A nanobody against an EthD domain, one mutant at a time

A glutamine stands out on the helical face of our target, an EthD domain-containing protein from Sphingomonadales. The starting nanobody both hydrogen-bonds to it and rests aromatic rings against it. Nearby lie greasy methionines and several acidic residues.

Target sequence: MQIKVIYCLTRKEGISRDSFQTYWRGRHAGLVKERAEAIGMVRYVQSHSYDTAMNGAMAAARGGLDGYDGVMEGWWDSEEQAMAALTSPEGQKAMADLLDDEGEFIDFARSPIFMTHEHVIC

Starting nanobody: QVQLQESGGGLVQAGGSLRLSCAASGSILGAFWNGWYRQAPGKQRELVAVIMGDMTRYADSVKGRFTISRDNAKNTVYLQMDSLRPEDTAVYYCNAFVLGRKAENYWGQGTQVTVSS

Predicted starting complex, target first:
């Protein structure tokens, strides 16, 4: 069964959303391109939050929280395929490199990351 | 920090069995995965078995003969080695891969397994 990681990103204190998104789209995305095969990730997508009055309205309608600065999604073909890649020497080094770079722009404590199973409804 | 200590190695006849234990001083439940590696003289260290959550994976050379398991209550990882062959002779290392603020590998000091024909 295909699996997908979702990473809801909050930027580090002291940087603007623009700086965060520029780093994410630029340097970090470049690192992901270089390391994706080693971690077995077969698809990677960045969704960059942007300012619109709709955000406040949607949140207010639900009594909701402030949104994230972006959302990352990554896919593997299965748990078994992910395990094989992640436990390889190349996968371990790639995870270490990616985690180190995330520390440059992501507030880990406010950025949930979790595995999902995707269900296409429409 | 995590400290790992292997035990259970020794000399055994071909076709015999051994059970390796890896006691951890930090919680092994915090590890992203736990594994066993081995290194024979003149060879590179190779993965033997890994356990990640409820999933296990084995090197082809040991599949069906070796079993990795863990006992959360004892904070211990095991490698049951059955139907041993002379080519299984190596130093066996237990390992924990931890995703804290950095990704880190922790290694035991190793235990010798010698399989005589």

Every structure and effect here comes from computing and comparing predicted interfaces, with nothing measured. Numbering runs sequentially along each chain, without an antibody scheme, making that glutamine Gln92. Each mutant is built on the current lead, initially the starting nanobody, and judged against it.

How does predicted affinity respond to Ile51→Asp, at a CDR2 residue that only grazes target Met83?

Prediction: It falls sharply. No reliable binding pose emerges. With so little contact to lose, the likelier problem is a charge disturbing the nanobody's own hydrophobic packing.

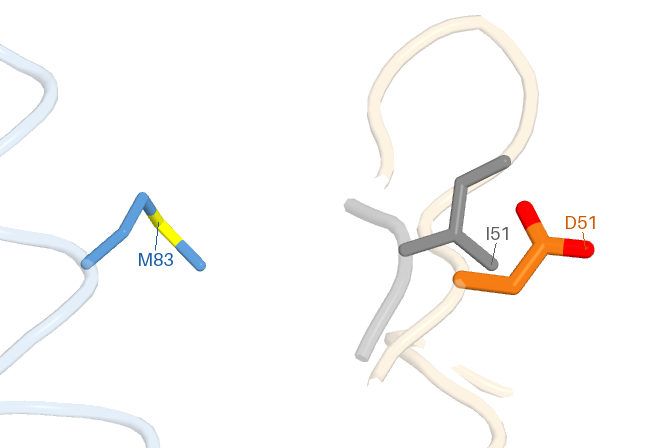
Ile51→Asp beside target Met83, with the old side chain gray, the new one orange and the target blue. In every panel, a dashed line is a polar contact in that particular model; the discussion ignores those that don't recur across predictions.

Would Asn105→His, which replaces a CDR3 hydrogen-bond partner of target Gln92, disrupt binding?

Prediction: No, modelled binding looks undisturbed. Histidine also hydrogen-bonds to Gln92, which may explain the tie, although binder Phe97 loses touch with that glutamine. The current lead keeps asparagine.

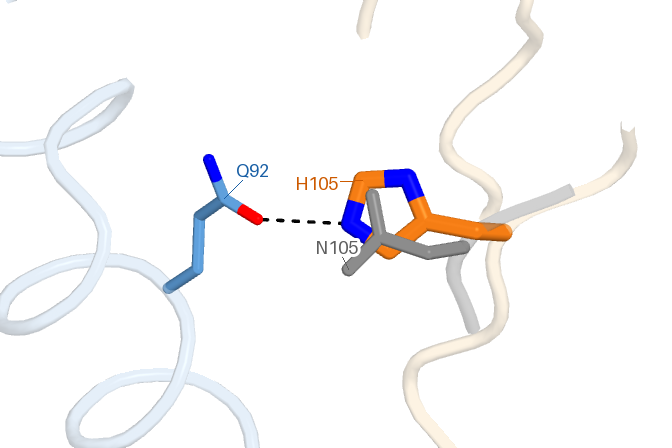
Asn105→His beside target Gln92.

Binder Phe97, in CDR3, rests against target Gln92 and Met95. Is Phe97→Trp a gain-of-affinity replacement?

Prediction: No, it greatly reduces predicted affinity. Tryptophan touches the same residues, so the contacts do not explain the loss. Its larger ring may fit less comfortably.

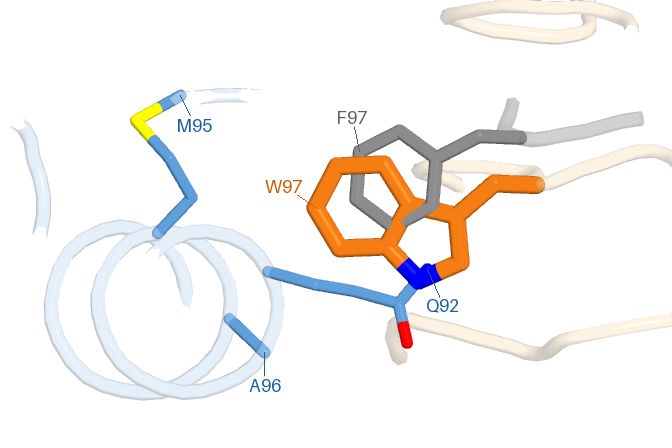
Phe97→Trp with target Gln92, Met95 and Ala96.

Is Thr56→Asn/Arg57→Pro/Leu99→Ile likely to make the nanobody stickier? In CDR2, Thr56 brushes target Met83, while Arg57 lies against Met83 and Ala84. CDR3's Leu99 skims the target's own Leu99.

Prediction: No, it is expected to be far less sticky. No dependable complex forms. Proline may distort the backbone, but the three effects cannot be separated here.

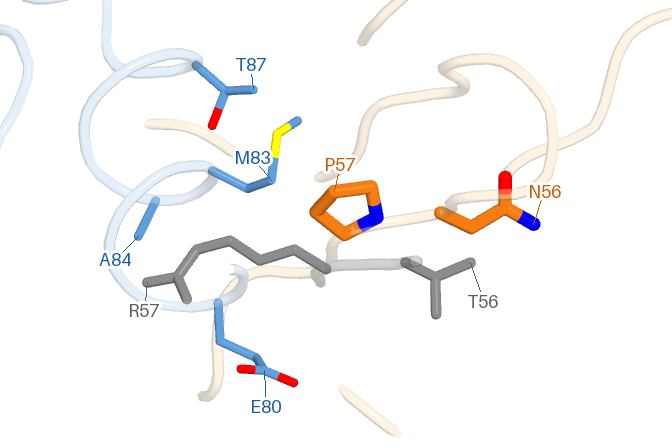
Arg57→Pro and Thr56→Asn with target Glu80, Met83, Ala84 and Thr87.

Should we expect Thr56→Ile/Phe97→Gln to leave binding intact or change it? The threonine just reaches target Met83, and the phenylalanine meets Gln92 and Met95.

Prediction: Computed binding changes, much for the worse. The nanobody has no convincing placement, possibly for want of the aromatic ring, though either replacement could contribute.

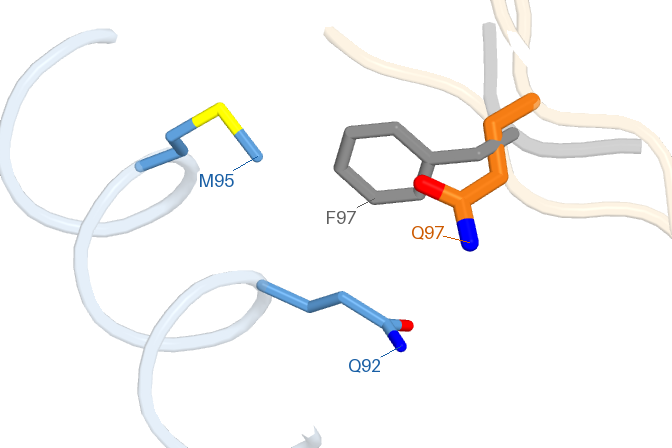
Phe97→Gln overlaid on the current lead's pose, with target Gln92 and Met95.

What happens to predicted affinity with Phe97→Thr alone, which replaces the ring beside target Gln92 and Met95?

Prediction: It drops steeply. The pose becomes uncertain, suggesting that a short, polar side chain cannot supply phenylalanine's broad hydrophobic surface.

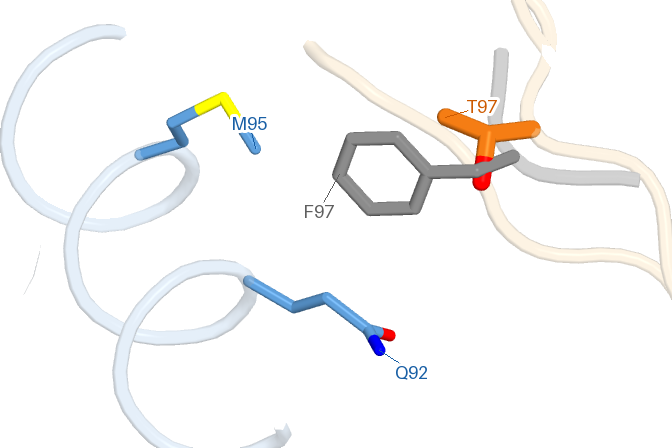
Phe97→Thr overlaid on the current lead's pose, with target Gln92 and Met95.

Would Arg57→Glu, a charge reversal where the binder meets target Met83 and Ala84, disrupt binding?

Prediction: Yes, modelled binding is badly disrupted. No trustworthy pose remains. Glutamate offers less length for packing, and nearby target Glu80 may repel it.

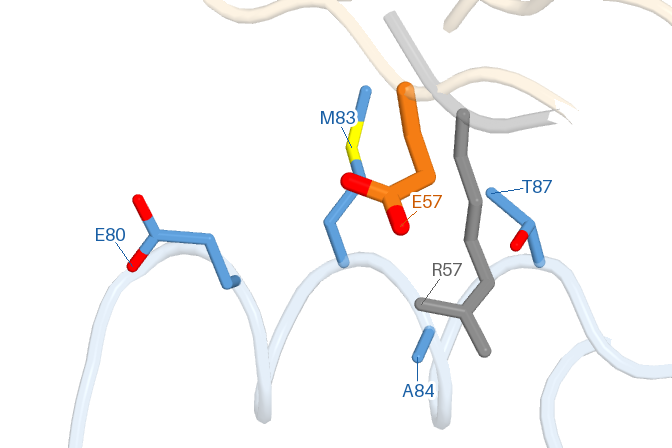
Arg57→Glu with target Glu80, Met83, Ala84 and Thr87.

In CDR1, Trp33 leans on target Thr87 and Gln92. Does Trp33→Phe bring a gain in affinity?

Prediction: Yes, predicted affinity improves. Phenylalanine keeps the same partners, so contacts alone do not explain the gain, but a smaller ring may settle more easily against the helices. This mutant becomes the current lead.

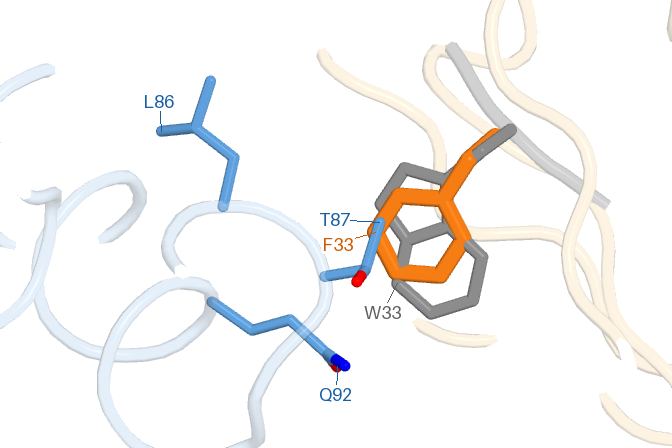
Trp33→Phe with target Leu86, Thr87 and Gln92.

Is Arg57→His, at the residue lying along target Met83 and Ala84, likely to make this lead stickier?

Prediction: No, it is predicted to be much less sticky. Histidine keeps Met83 but loses Ala84. Binder Phe32 and Met55 let go of target Leu86 and Glu80, respectively, while binder Leu99 picks up target Met95. In this setting, the shorter side chain seems to shift the interface unfavorably.

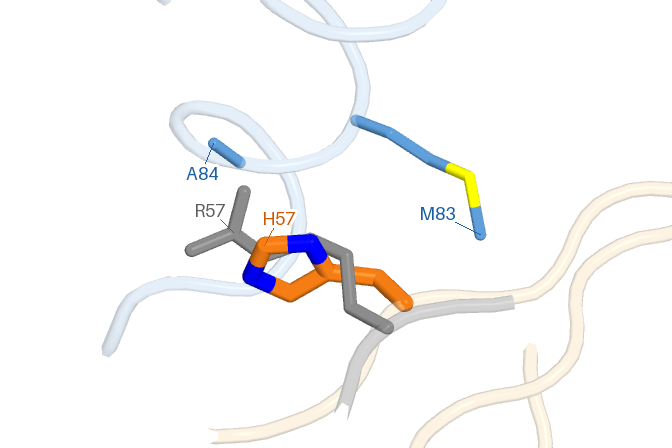
Arg57→His with target Met83 and Ala84.

Should Arg57→Pro by itself, replacing that same neighbor of target Met83 and Ala84, preserve binding or change it?

Prediction: Modelled binding becomes far worse. There is no credible pose. Proline lacks arginine's reach and a backbone hydrogen-bond donor, and either loss could matter.

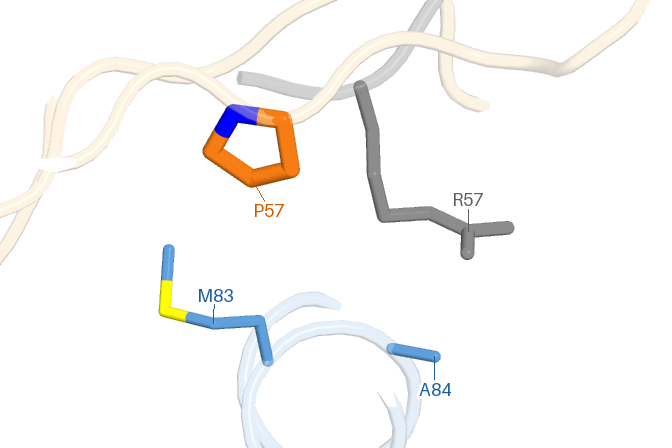
Arg57→Pro with target Met83 and Ala84.

How does Val50→Tyr/Ile51→Val alter predicted affinity? In CDR2, Val50 nestles against target Met83 and Thr87, while Ile51 hardly reaches Met83.

Prediction: It falls a long way. No well-defined complex appears. A bulky tyrosine may crowd the interface, although its effect is not isolated.

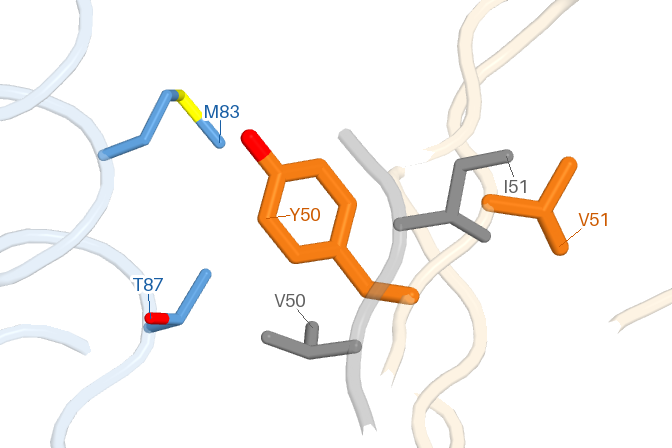
Val50→Tyr/Ile51→Val with target Met83 and Thr87.

Would Phe32→Ile disrupt binding? This CDR1 ring sits against target Leu86 and Met95.

Prediction: Yes, computed binding weakens. Isoleucine makes no lasting target contact. It is still hydrophobic, so the ring's reach and shape probably matter.

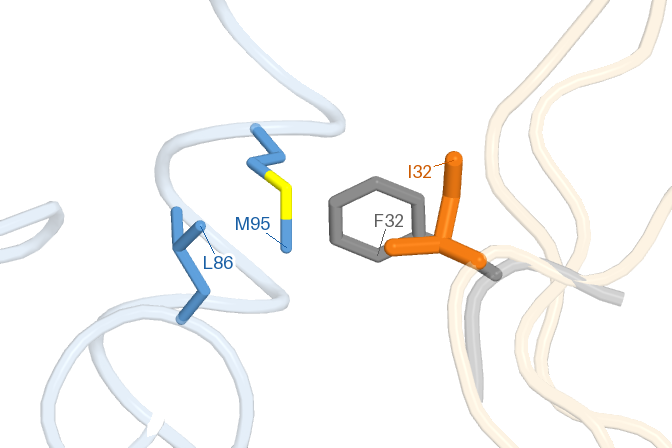
Phe32→Ile with target Leu86 and Met95.

Does Phe97→Val/Leu99→Lys raise affinity? The binder's ring contacts target Gln92 and Met95, and its leucine lightly touches target Leu99.

Prediction: No, predicted affinity is greatly reduced. The pose is unreliable. Losing the ring is a plausible cause, though lysine's charge may also suit this greasy patch poorly.

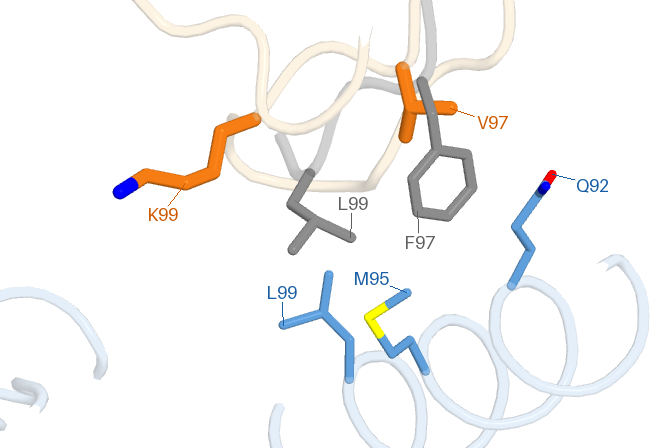
Phe97→Val/Leu99→Lys overlaid on the current lead's pose, with target Gln92, Met95 and Leu99.

Is Phe97→Asn/Leu99→Gly likely to give a stickier binder? Again, the outgoing residues meet target Gln92 and Met95 and graze target Leu99.

Prediction: No, expect it to be far less sticky. The nanobody cannot be placed with confidence. Both replacements remove hydrophobic surface, and glycine may also loosen the loop.

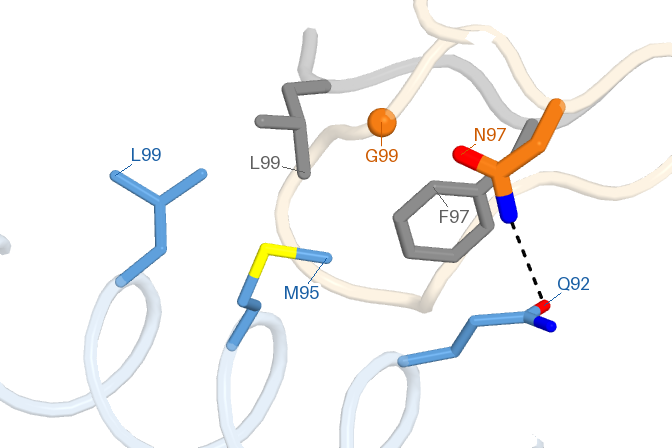
Phe97→Asn/Leu99→Gly with target Gln92, Met95 and Leu99.

Should we expect Met55→Leu/Gly100→Arg to leave binding intact or change it? CDR2's Met55 lies across target Glu79, Glu80 and Met83, and CDR3's Gly100 brushes target Leu99.

Prediction: Modelled binding changes for the better. Leucine keeps Glu79 and Met83 but drops Glu80, and the new arginine finds no consistent partner. Leucine may fit more neatly, or added positive charge may complement the acidic surface, but the contacts do not settle it. Both replacements join the current lead.

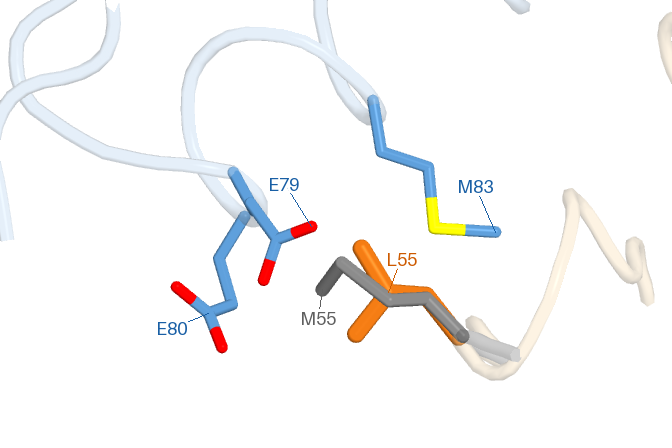
Met55→Leu with target Glu79, Glu80 and Met83.

What does Asn34→Leu/Arg57→His/Val98→Phe do to predicted affinity? Binder Arg57 rests on target Met83 and Ala84, whereas Asn34 in CDR1 and Val98 in CDR3 have no regular target contact.

Prediction: It rises, and all three replacements are kept. His57 now holds both Met83 and Ala84 and hydrogen-bonds to target Glu80. Binder Phe33 trades target Gln92 for Met83, Leu86 and Met95, while binder Phe32 and Ala103 release target Leu86 and Ala96, respectively.

Leu34 and Phe98 make no stable target contact, but may reshape the binder's loops. Since histidine alone fares badly in an earlier lead, its value appears to depend on its surroundings, and no single replacement earns the credit.

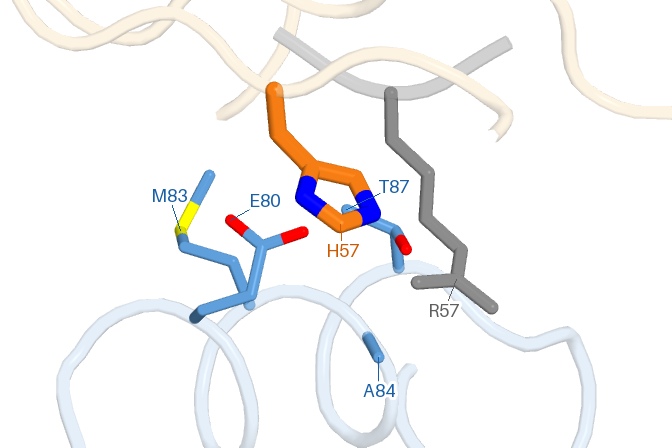
Arg57→His with target Glu80, Met83, Ala84 and Thr87.

That mutant is the best design overall, with predicted binding far better than the start. It carries Trp33→Phe/Asn34→Leu/Met55→Leu/Arg57→His/Val98→Phe/Gly100→Arg.

Final sequence: QVQLQESGGGLVQAGGSLRLSCAASGSILGAFFLGWYRQAPGKQRELVAVIMGDLTHYADSVKGRFTISRDNAKNTVYLQMDSLRPEDTAVYYCNAFFLRRKAENYWGQGTQVTVSS

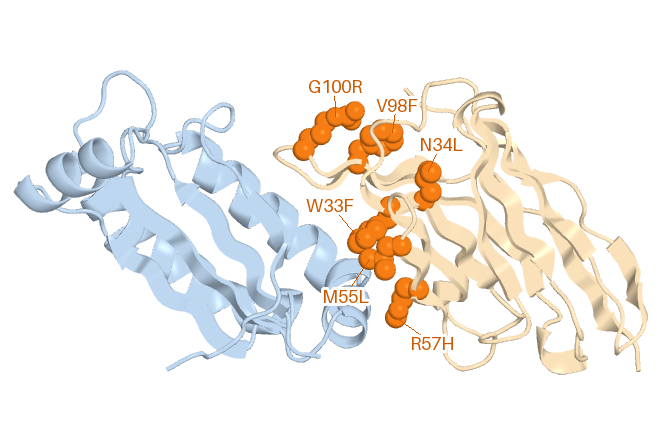
The final complex, with the target pale blue, the binder pale orange and side chains that differ from the start as orange spheres.

The predictions favor a binder that covers the target's hydrophobic stretch around Met83, Leu86 and Met95 with medium-sized aromatic rings. Phenylalanine does better than isoleucine at binder position 32 and better than tryptophan at 33, and every mutant that removes it from 97 fares far worse. In the best design, binder Val50, Met52, Leu55 and Leu99 extend the nonpolar surface.

Polar partners complete the modelled interface. Binder Asn105 hydrogen-bonds to target Gln92, a job histidine can also do. Binder His57 and framework Lys63 engage target Glu80, and binder Arg101, present from the start, forms salt bridges with target Asp100 and Glu104. Position 57 favors arginine, with histidine succeeding only alongside other replacements.

The predictions argue against aspartate at binder position 51, glutamate or proline at 57 and, less certainly, a bulky ring at 50.